A minibinder for a DUF721 domain-containing protein

The target is a DUF721 domain-containing protein from Candidatus Uhrbacteria.

Target sequence: MMHSLKDLLPDALRRGRIGREVATIKLIETFNNLAEERLPANRKQDVRAISYKDQILNVACKNNLAAHWVVSQELNLISALSRSVPEAHVLKIKPKNQVSNYDF

Starting binder sequence: SYNLSKKDLKELLRYMINFLEFAIEFLEGSDGSDDDTLDDFDDKVGIIKNILEEIEDEVEDDEELKELFEEVEEKMEKYEKLR

This is the structural model for those sequences.
Amino acid sequence: MMHSLKDLLPDALRRGRIGREVATIKLIETFNNLAEERLPANRKQDVRAISYKDQILNVACKNNLAAHWVVSQELNLISALSRSVPEAHVLKIKPKNQVSNYDF
Amino acid sequence: SYNLSKKDLKELLRYMINFLEFAIEFLEGSDGSDDDTLDDFDDKVGIIKNILEEIEDEVEDDEELKELFEEVEEKMEKYEKLR
Repeated sequence: MMHSLKDLLPDALRRGRIGREVATIKLIETFNNLAEERLPANRKQDVRAISYKDQILNVACKNNLAAHWVVSQELNLISALSRSVPEAHVLKIKPKNQVSNYDF
Repeated sequence: SYNLSKKDLKELLRYMINFLEFAIEFLEGSDGSDDDTLDDFDDKVGIIKNILEEIEDEVEDDEELKELFEEVEEKMEKYEKLR
């Protein structure tokens, strides 16, 4: 009975895709939990991870203070993320301006 | 790659619920003008849908997993209705 490598590749590629997607969900929520733990109560909603692409975690920031916090904490956050989600390899955390609920 | 323990599956499903609750609240409070954020949400809902399809058979044996899975499906339906 013949079992060729090509019969296995679609399943292996599909499992690899799902694994990356699971890691993305875990990474986003883990960042949000870390930020919630580390920000004062009145600023806990000022940052929220929204996407992860090409090893860059994009984080919505309500204002320049929130963006500065993300930049200043980047290495500490990457270190904590790599311990909590070792299958993800975050190279950079990028603050993004969020205009809708704050600035005119 | 997706061969997760029962504990890990419960945690993953709860993360999905938390994300969907946030997305629904954002959509209910939004006038629809933030296209970039809504596009990012749509991408994540697509990711959640792919994951649910892959784990559907794995949750059949556990009552708590089935309840969480159904809650994710309910919130996805609500998101899609509002979106």

Every structure and every change in binding described here is computed, not measured.

The first mutant changes Ile51 to Val in the binder's second helix, and its predicted binding trails that of the starting design. Valine is shorter by one carbon, but neither design can be placed reliably on the target, so contacts cannot explain the loss. The starting design remains the running best.

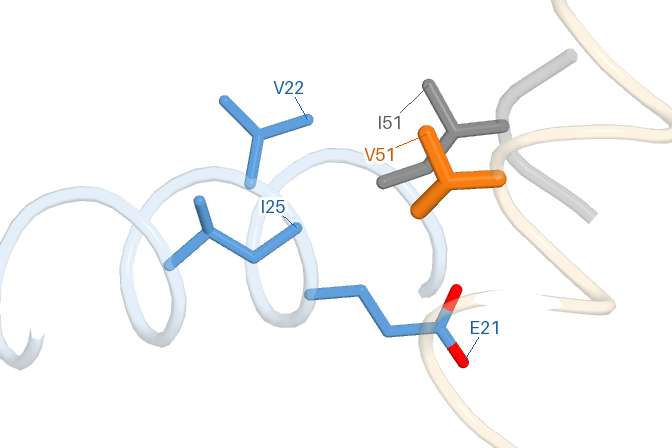
Ile51 to Val near target Glu21, Val22 and Ile25, with the old side chain gray, the new one orange and target residues blue. Each close-up shows one of several predicted models, with close polar atoms joined by dashes; the description keeps to bonds found in a majority of the models.

The mutant combining Ile51 to Thr with Glu54 to Ser is predicted to lose affinity. These edits make the second helix less hydrophobic at one position and remove a negative charge at the other. The placement is still uncertain, and neither edit is kept.

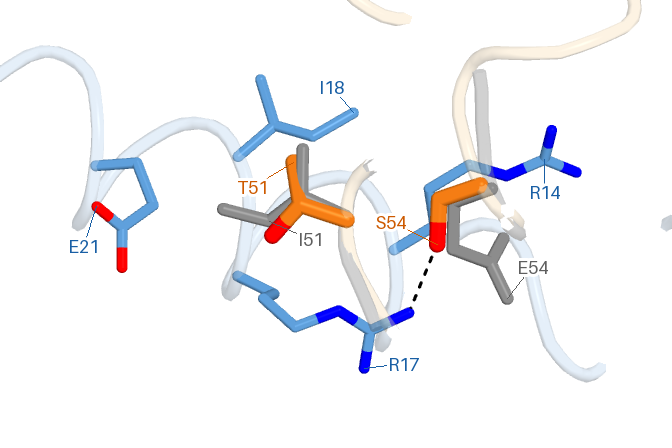
Ile51 to Thr and Glu54 to Ser near target Arg14, Arg17, Ile18 and Glu21, with the old binder overlaid on the new pose.

In the computational screen, Tyr2 to Leu is predicted to strengthen binding greatly. The binder now takes a well-defined position, with Leu2, in its N-terminal loop, resting against the target's helical Ile18. A compact aliphatic side chain probably suits this hydrophobic spot better than a large ring with a hydroxyl. This mutant becomes the running best.

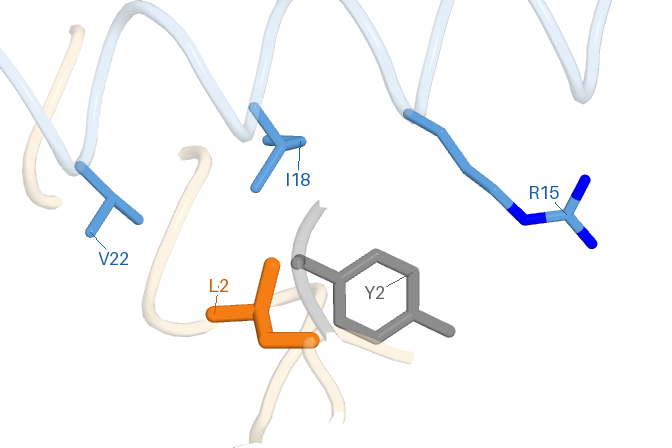
Tyr2 to Leu beside target Arg15, Ile18 and Val22.

With Asn18 to Arg and Phe41 to Met, predicted binding resembles that of the running best. In the first helix, Asn18 makes a backbone hydrogen bond with target Arg48, whereas arginine forms a salt bridge with target Glu29 and a hydrogen bond with target Asn33. In the second helix, methionine loses the phenylalanine's contact with target Ile50. A gain and a loss may cancel, and the pair is set aside.

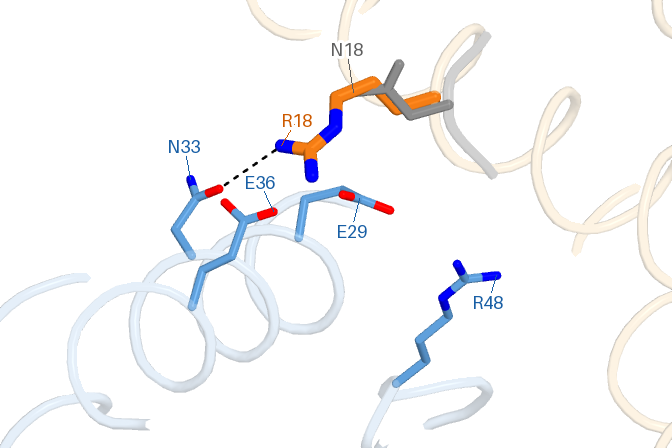
Asn18 to Arg among target Glu29, Asn33, Glu36 and Arg48.

The mutant carrying Glu25 to Asp and Lys44 to Trp is predicted to lose much of its affinity. Beforehand, the binder's Glu25 only grazes target Asp103, while its Lys44 lies against target Thr24 and Ile28. Afterwards there is no reliable binding position. A rigid indole may not fit where a flexible lysine does, though the aspartate could also contribute. Both edits are dropped.

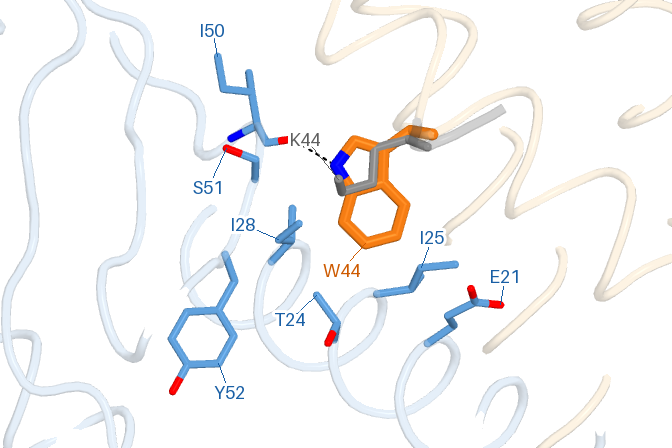
Lys44 to Trp near target Thr24, Ile28 and Ile50.

Together, Tyr15 to His and Asp40 to Asn are predicted to weaken binding. Histidine keeps the tyrosine's contacts with target Lys26 and Glu29. Asparagine still touches target Ser51 but loses the aspartate's hydrogen bond to it and the salt bridges to target Lys53 and Lys96. Either the smaller ring or the lost charge could be responsible, despite new hydrogen bonds elsewhere. The running best stands.

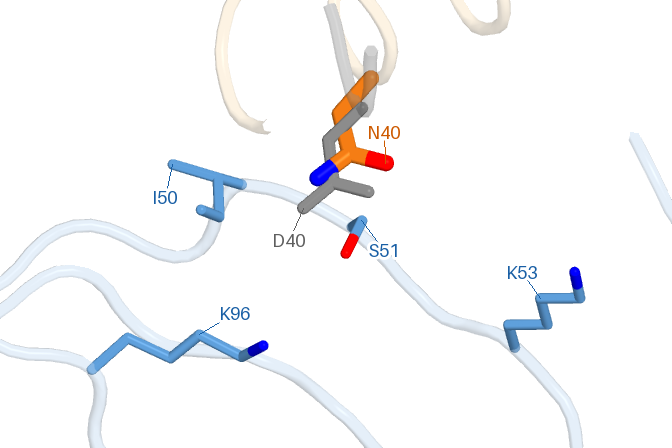
Asp40 to Asn beside target Ser51, Lys53 and Lys96.

Predicted binding by the mutant with Asn50 to Tyr and Glu54 to Gln falls far behind that of the running best. The binder's Asn50 hydrogen-bonds to target Glu21, and its Glu54 pairs with target Arg14 while touching target Ile18. Adding bulk and removing charge may disrupt this polar patch, although the two effects cannot be separated. The model can no longer place the binder with confidence, and the edits are discarded.

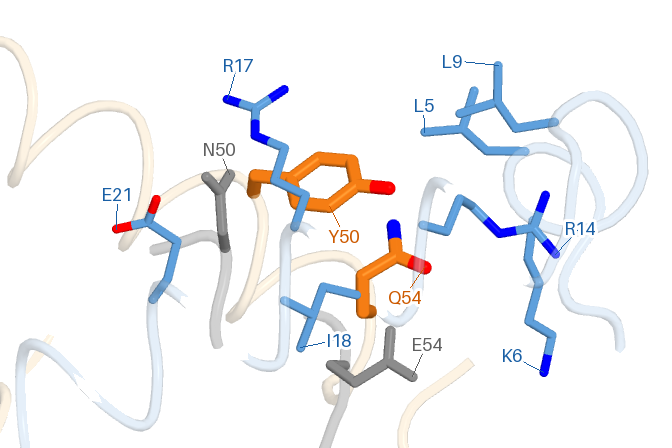
Asn50 to Tyr and Glu54 to Gln near target Arg14, Ile18 and Glu21.

The Asp43 to Arg mutant is expected to lose affinity sharply. The aspartate, in the binder's second helix, forms a salt bridge with target Lys53, and with arginine the binding position becomes uncertain. Charge reversal plausibly turns attraction into repulsion. Asp43 stays.

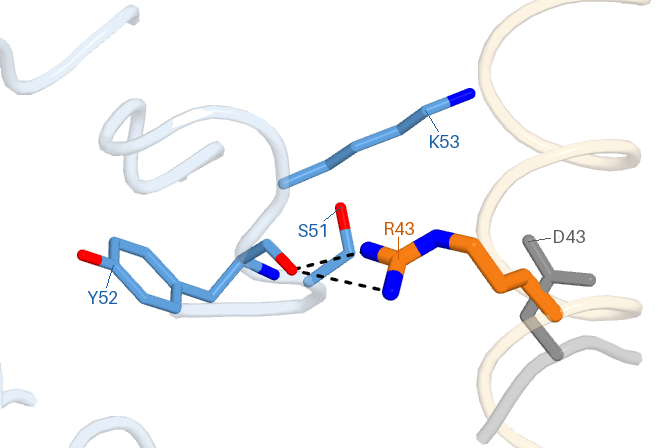
Asp43 to Arg near target Ser51, Tyr52 and Lys53.

The screen predicts that Asp43 to Thr with Lys44 to Arg weakens binding. Threonine loses the salt bridge to target Lys53 and makes no lasting contact. Arginine still meets target Ile28 and gains a hydrogen bond to the backbone of target Ile50, but leaves target Thr24. The new bond apparently does not repay the losses, and neither edit is retained.

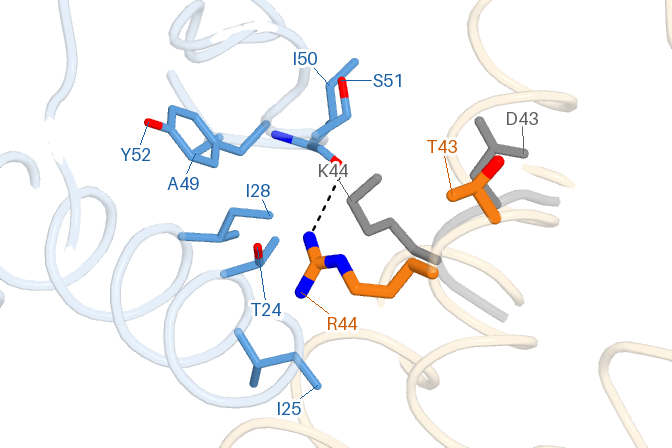
Asp43 to Thr and Lys44 to Arg near target Thr24, Ile28 and Ile50.

Predicted binding by the Ser33 to Val mutant trails that of the running best. Serine, in the loop between the binder's first two helices, has no stable partner, and valine only brushes target Val99. The binder shifts, however: its Phe19 and Phe22 gain contacts, while its Tyr15 leaves target Lys26. The cost may come from this rearrangement, and the edit is set aside.

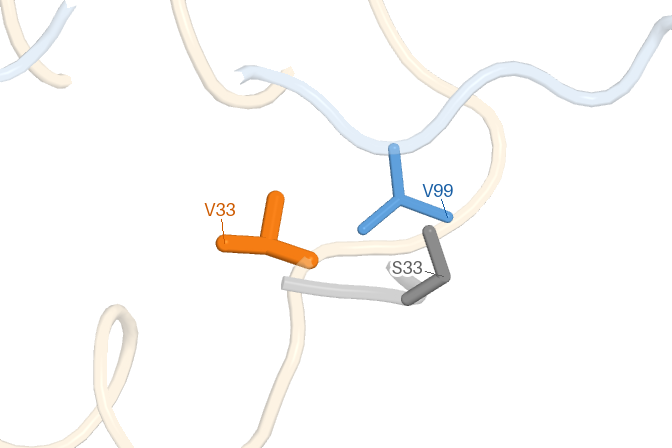
Ser33 to Val near target Val99, with the old binder overlaid on the new pose.

The mutant with Phe26 to Leu and Asp43 to Ile is predicted to suffer a large loss of affinity. The binder's Phe26, in the first helix, has no persistent target contact at this stage, whereas isoleucine removes the charge that pairs with target Lys53. The placement becomes unreliable. This fits the other Asp43 replacements, though the leucine may share the blame. Both are dropped.

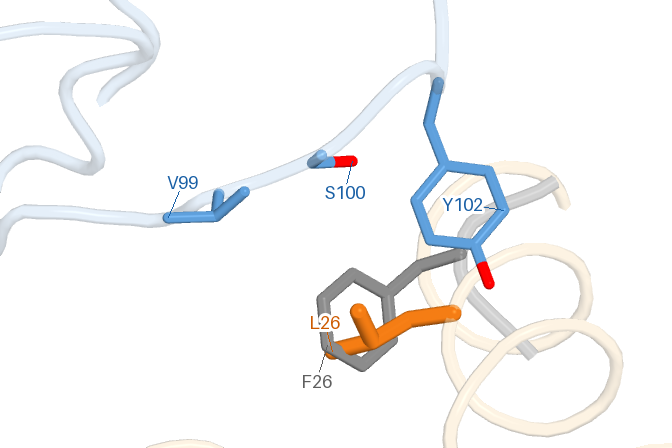
Phe26 to Leu near target Val99, Ser100 and Tyr102.

In the calculations, Phe19 to Tyr with Ser30 to Asn strengthens binding greatly. Phe19, in the first helix, only skims target Glu29, Arg48 and Ile50. Tyrosine settles against target Ile28 and Ile50 and hydrogen-bonds to the backbone of the latter, probably through its added hydroxyl. Elsewhere, the binder's Thr37 meets target Ile50 and its Ile48 meets target Ile25. Loop position 30 has no steady partner before or after, so the contacts point to the tyrosine without isolating its effect. This mutant becomes the running best.

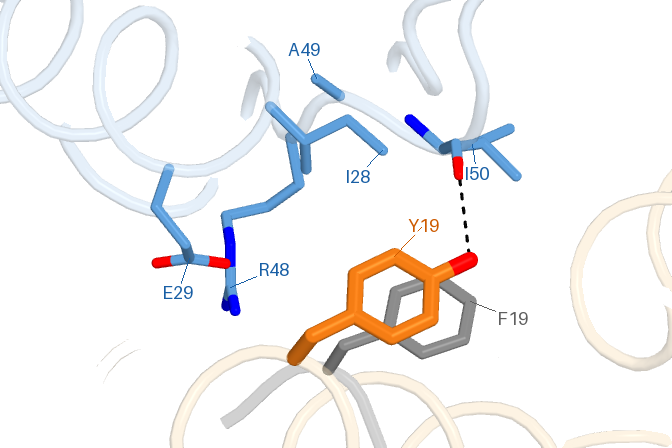
Phe19 to Tyr among target Ile28, Glu29, Arg48 and Ile50.

With Tyr15 to Gln and Phe41 to Tyr, computed binding falls short of the running best. Glutamine keeps the contact with target Glu29 but loses target Lys26, whose long side chain can lie along an aromatic ring. Tyr41 touches target Ile50 just as phenylalanine does. The lost ring is a plausible cause, though the added hydroxyl may also matter. Neither edit is kept.

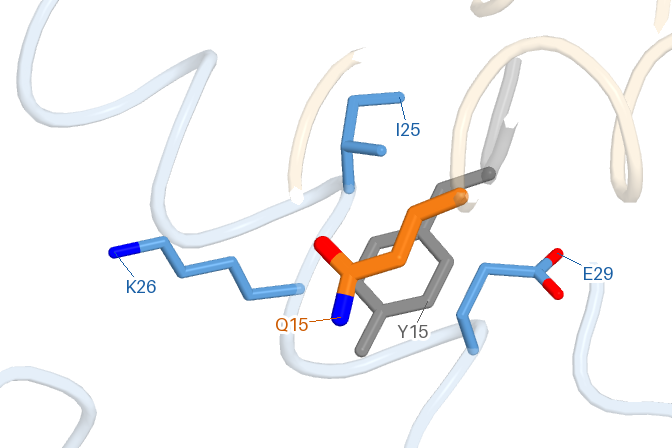
Tyr15 to Gln beside target Ile25, Lys26 and Glu29.

The mutant combining Asn18 to Arg with Ser33 to Val gains predicted affinity. Where asparagine makes only glancing contact, arginine forms a salt bridge with target Glu29, a hydrogen bond with target Asn33 and a backbone hydrogen bond with target Arg48. The binder's Phe22 and Phe26 also reach target Phe104, while its Thr37 leaves target Ile50. Val33 has no lasting contact and was unfavorable alone in an earlier background, so arginine's reach and charge are the likelier explanation. Both edits enter the running best.

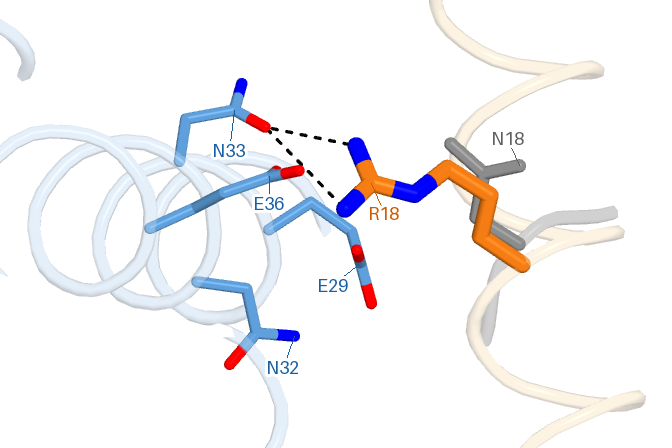
Asn18 to Arg among target Glu29, Asn32, Asn33 and Glu36.

The screen predicts that Gly29 to Arg leaves binding about unchanged. Glycine, at the end of the first helix, scarcely meets target Asp103, while arginine lies against it and forms a salt bridge. An ion pair with a flexible loop may only just repay the cost of shedding water and fixing the side chains. The edit is not adopted.

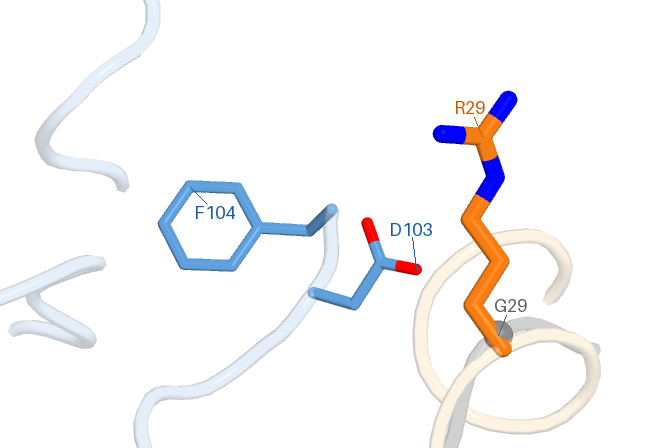
Gly29 to Arg beside target Asp103 and Phe104.

Predicted binding by the mutant with Phe26 to Asn and Asp40 to Gln lags far behind the running best. Phe26 now rests against target Tyr102 and Phe104, and asparagine holds neither. Glutamine still touches target Ser51 but loses the hydrogen bond to it and the salt bridge to target Lys96. The binder's Leu2, Phe22 and Asn30 also lose contacts, suggesting a wider loosening. The pair is discarded.

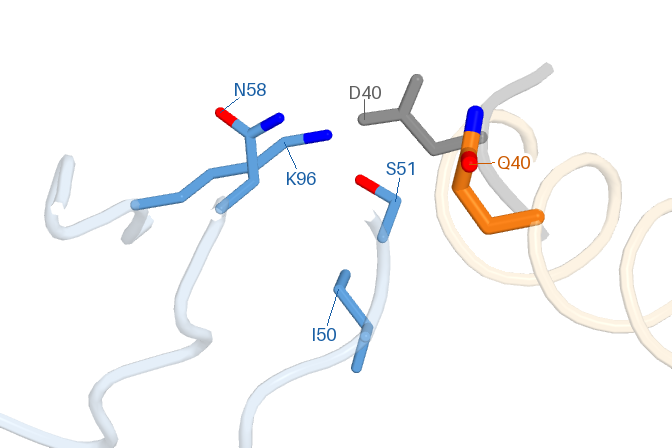
Asp40 to Gln near target Ile50, Ser51, Asn58 and Lys96.

The mutant with Asp40 to Gly and Lys44 to Met keeps roughly the same predicted affinity. Glycine gives up the aspartate's polar bonds, while methionine preserves the lysine's contacts with target Thr24, Ile28 and Ser51. This suggests that a slender chain matters more than charge at position 44. Elsewhere, the binder's Arg18 loses its hydrogen bonds and its Asp43 regains a salt bridge with target Lys53. The running best is unchanged.

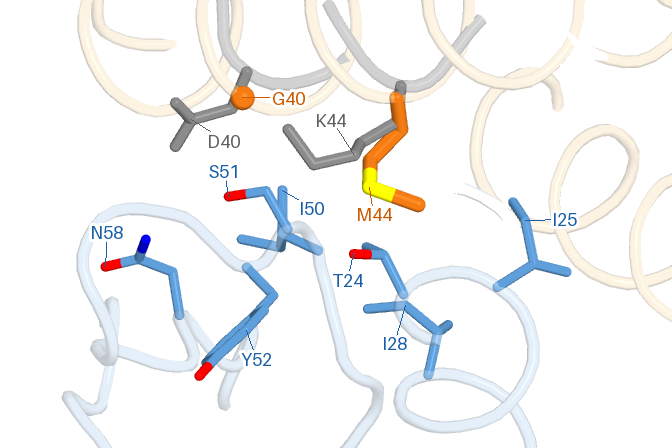
Asp40 to Gly and Lys44 to Met near target Thr24, Ile28, Ile50 and Ser51.

On its own, Asp40 to Gln is predicted to leave binding much as it is. Glutamine keeps the hydrogen bond to target Ser51, and the binder's Asp36 takes over the salt bridge with target Lys96. The large loss when this edit accompanies Phe26 to Asn therefore probably stems from removing that aromatic ring. Asp40 is retained.

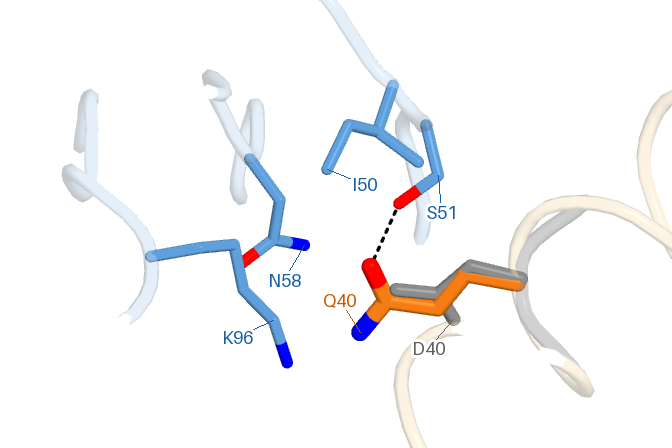
Asp40 to Gln beside target Ser51, Asn58 and Lys96.

Predicted binding by the Leu12 to Tyr mutant is far weaker than that of the running best. Leucine, in the first helix, nestles against target Val22 and Ile25, whereas tyrosine lies against target Ile18, Gly19 and Val22. The binder shifts, its Leu2 loses target Ile18 and Val22, and its Arg18 loses the hydrogen bond to target Asn33. The ring seems too large for this site and appears to displace a useful neighbor. Leu12 stays.

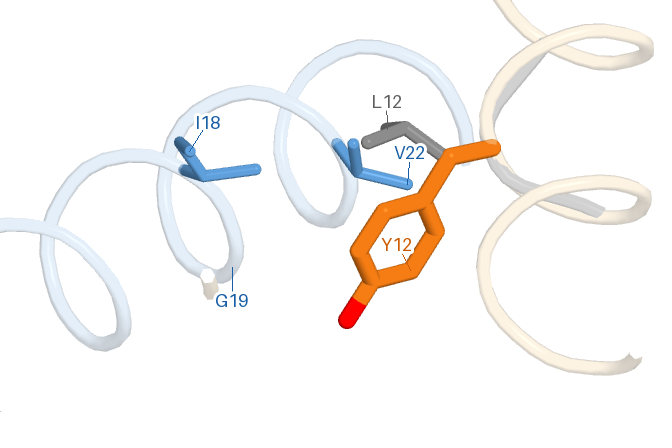
Leu12 to Tyr near target Ile18, Gly19 and Val22, with the old binder overlaid on the new pose.

The best design overall carries Tyr2 to Leu, Asn18 to Arg, Phe19 to Tyr, Ser30 to Asn and Ser33 to Val. It has a confidently modelled interface and is predicted to bind far better than the starting design.

Final binder sequence: SLNLSKKDLKELLRYMIRYLEFAIEFLEGNDGVDDDTLDDFDDKVGIIKNILEEIEDEVEDDEELKELFEEVEEKMEKYEKLR

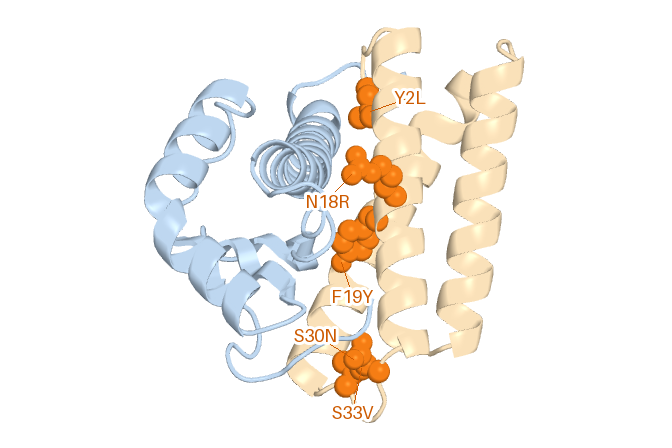
The whole final complex, with the target pale blue, the binder pale orange and side chains that differ from the start as orange spheres.

Against the target's helical Ile18, Val22 and Ile25, the predictions favor aliphatic side chains, supplied by the binder's Leu2, Leu12, Ile47, Ile48 and Ile51. Tyrosine is disfavored at positions 2 and 12. Rings suit other surfaces: binder Tyr15 against target Lys26 and Glu29, Phe22 and Phe41 against target Ile50, and Phe26 against target Tyr102 and Phe104. Binder Tyr19 combines hydrophobic contact with a hydrogen bond to the backbone of target Ile50.

Around these, the predictions favor complementary polar groups: binder Arg18 for target Glu29 and Asn33, Asn50 for target Glu21, and Glu54 for target Arg14, though none is tested alone. Binder Asn30 ends up hydrogen-bonded to the backbone of target Asp103. Position 43 is best left acidic near target Lys53, even though that salt bridge is absent from the final model. Position 44 appears to want a slender, flexible chain, while position 40 tolerates losing its charge. The predictions argue against crowding the aliphatic patch, removing the Phe26 ring, placing positive charge beside target Lys53, or counting on an extra salt bridge to improve binding by itself.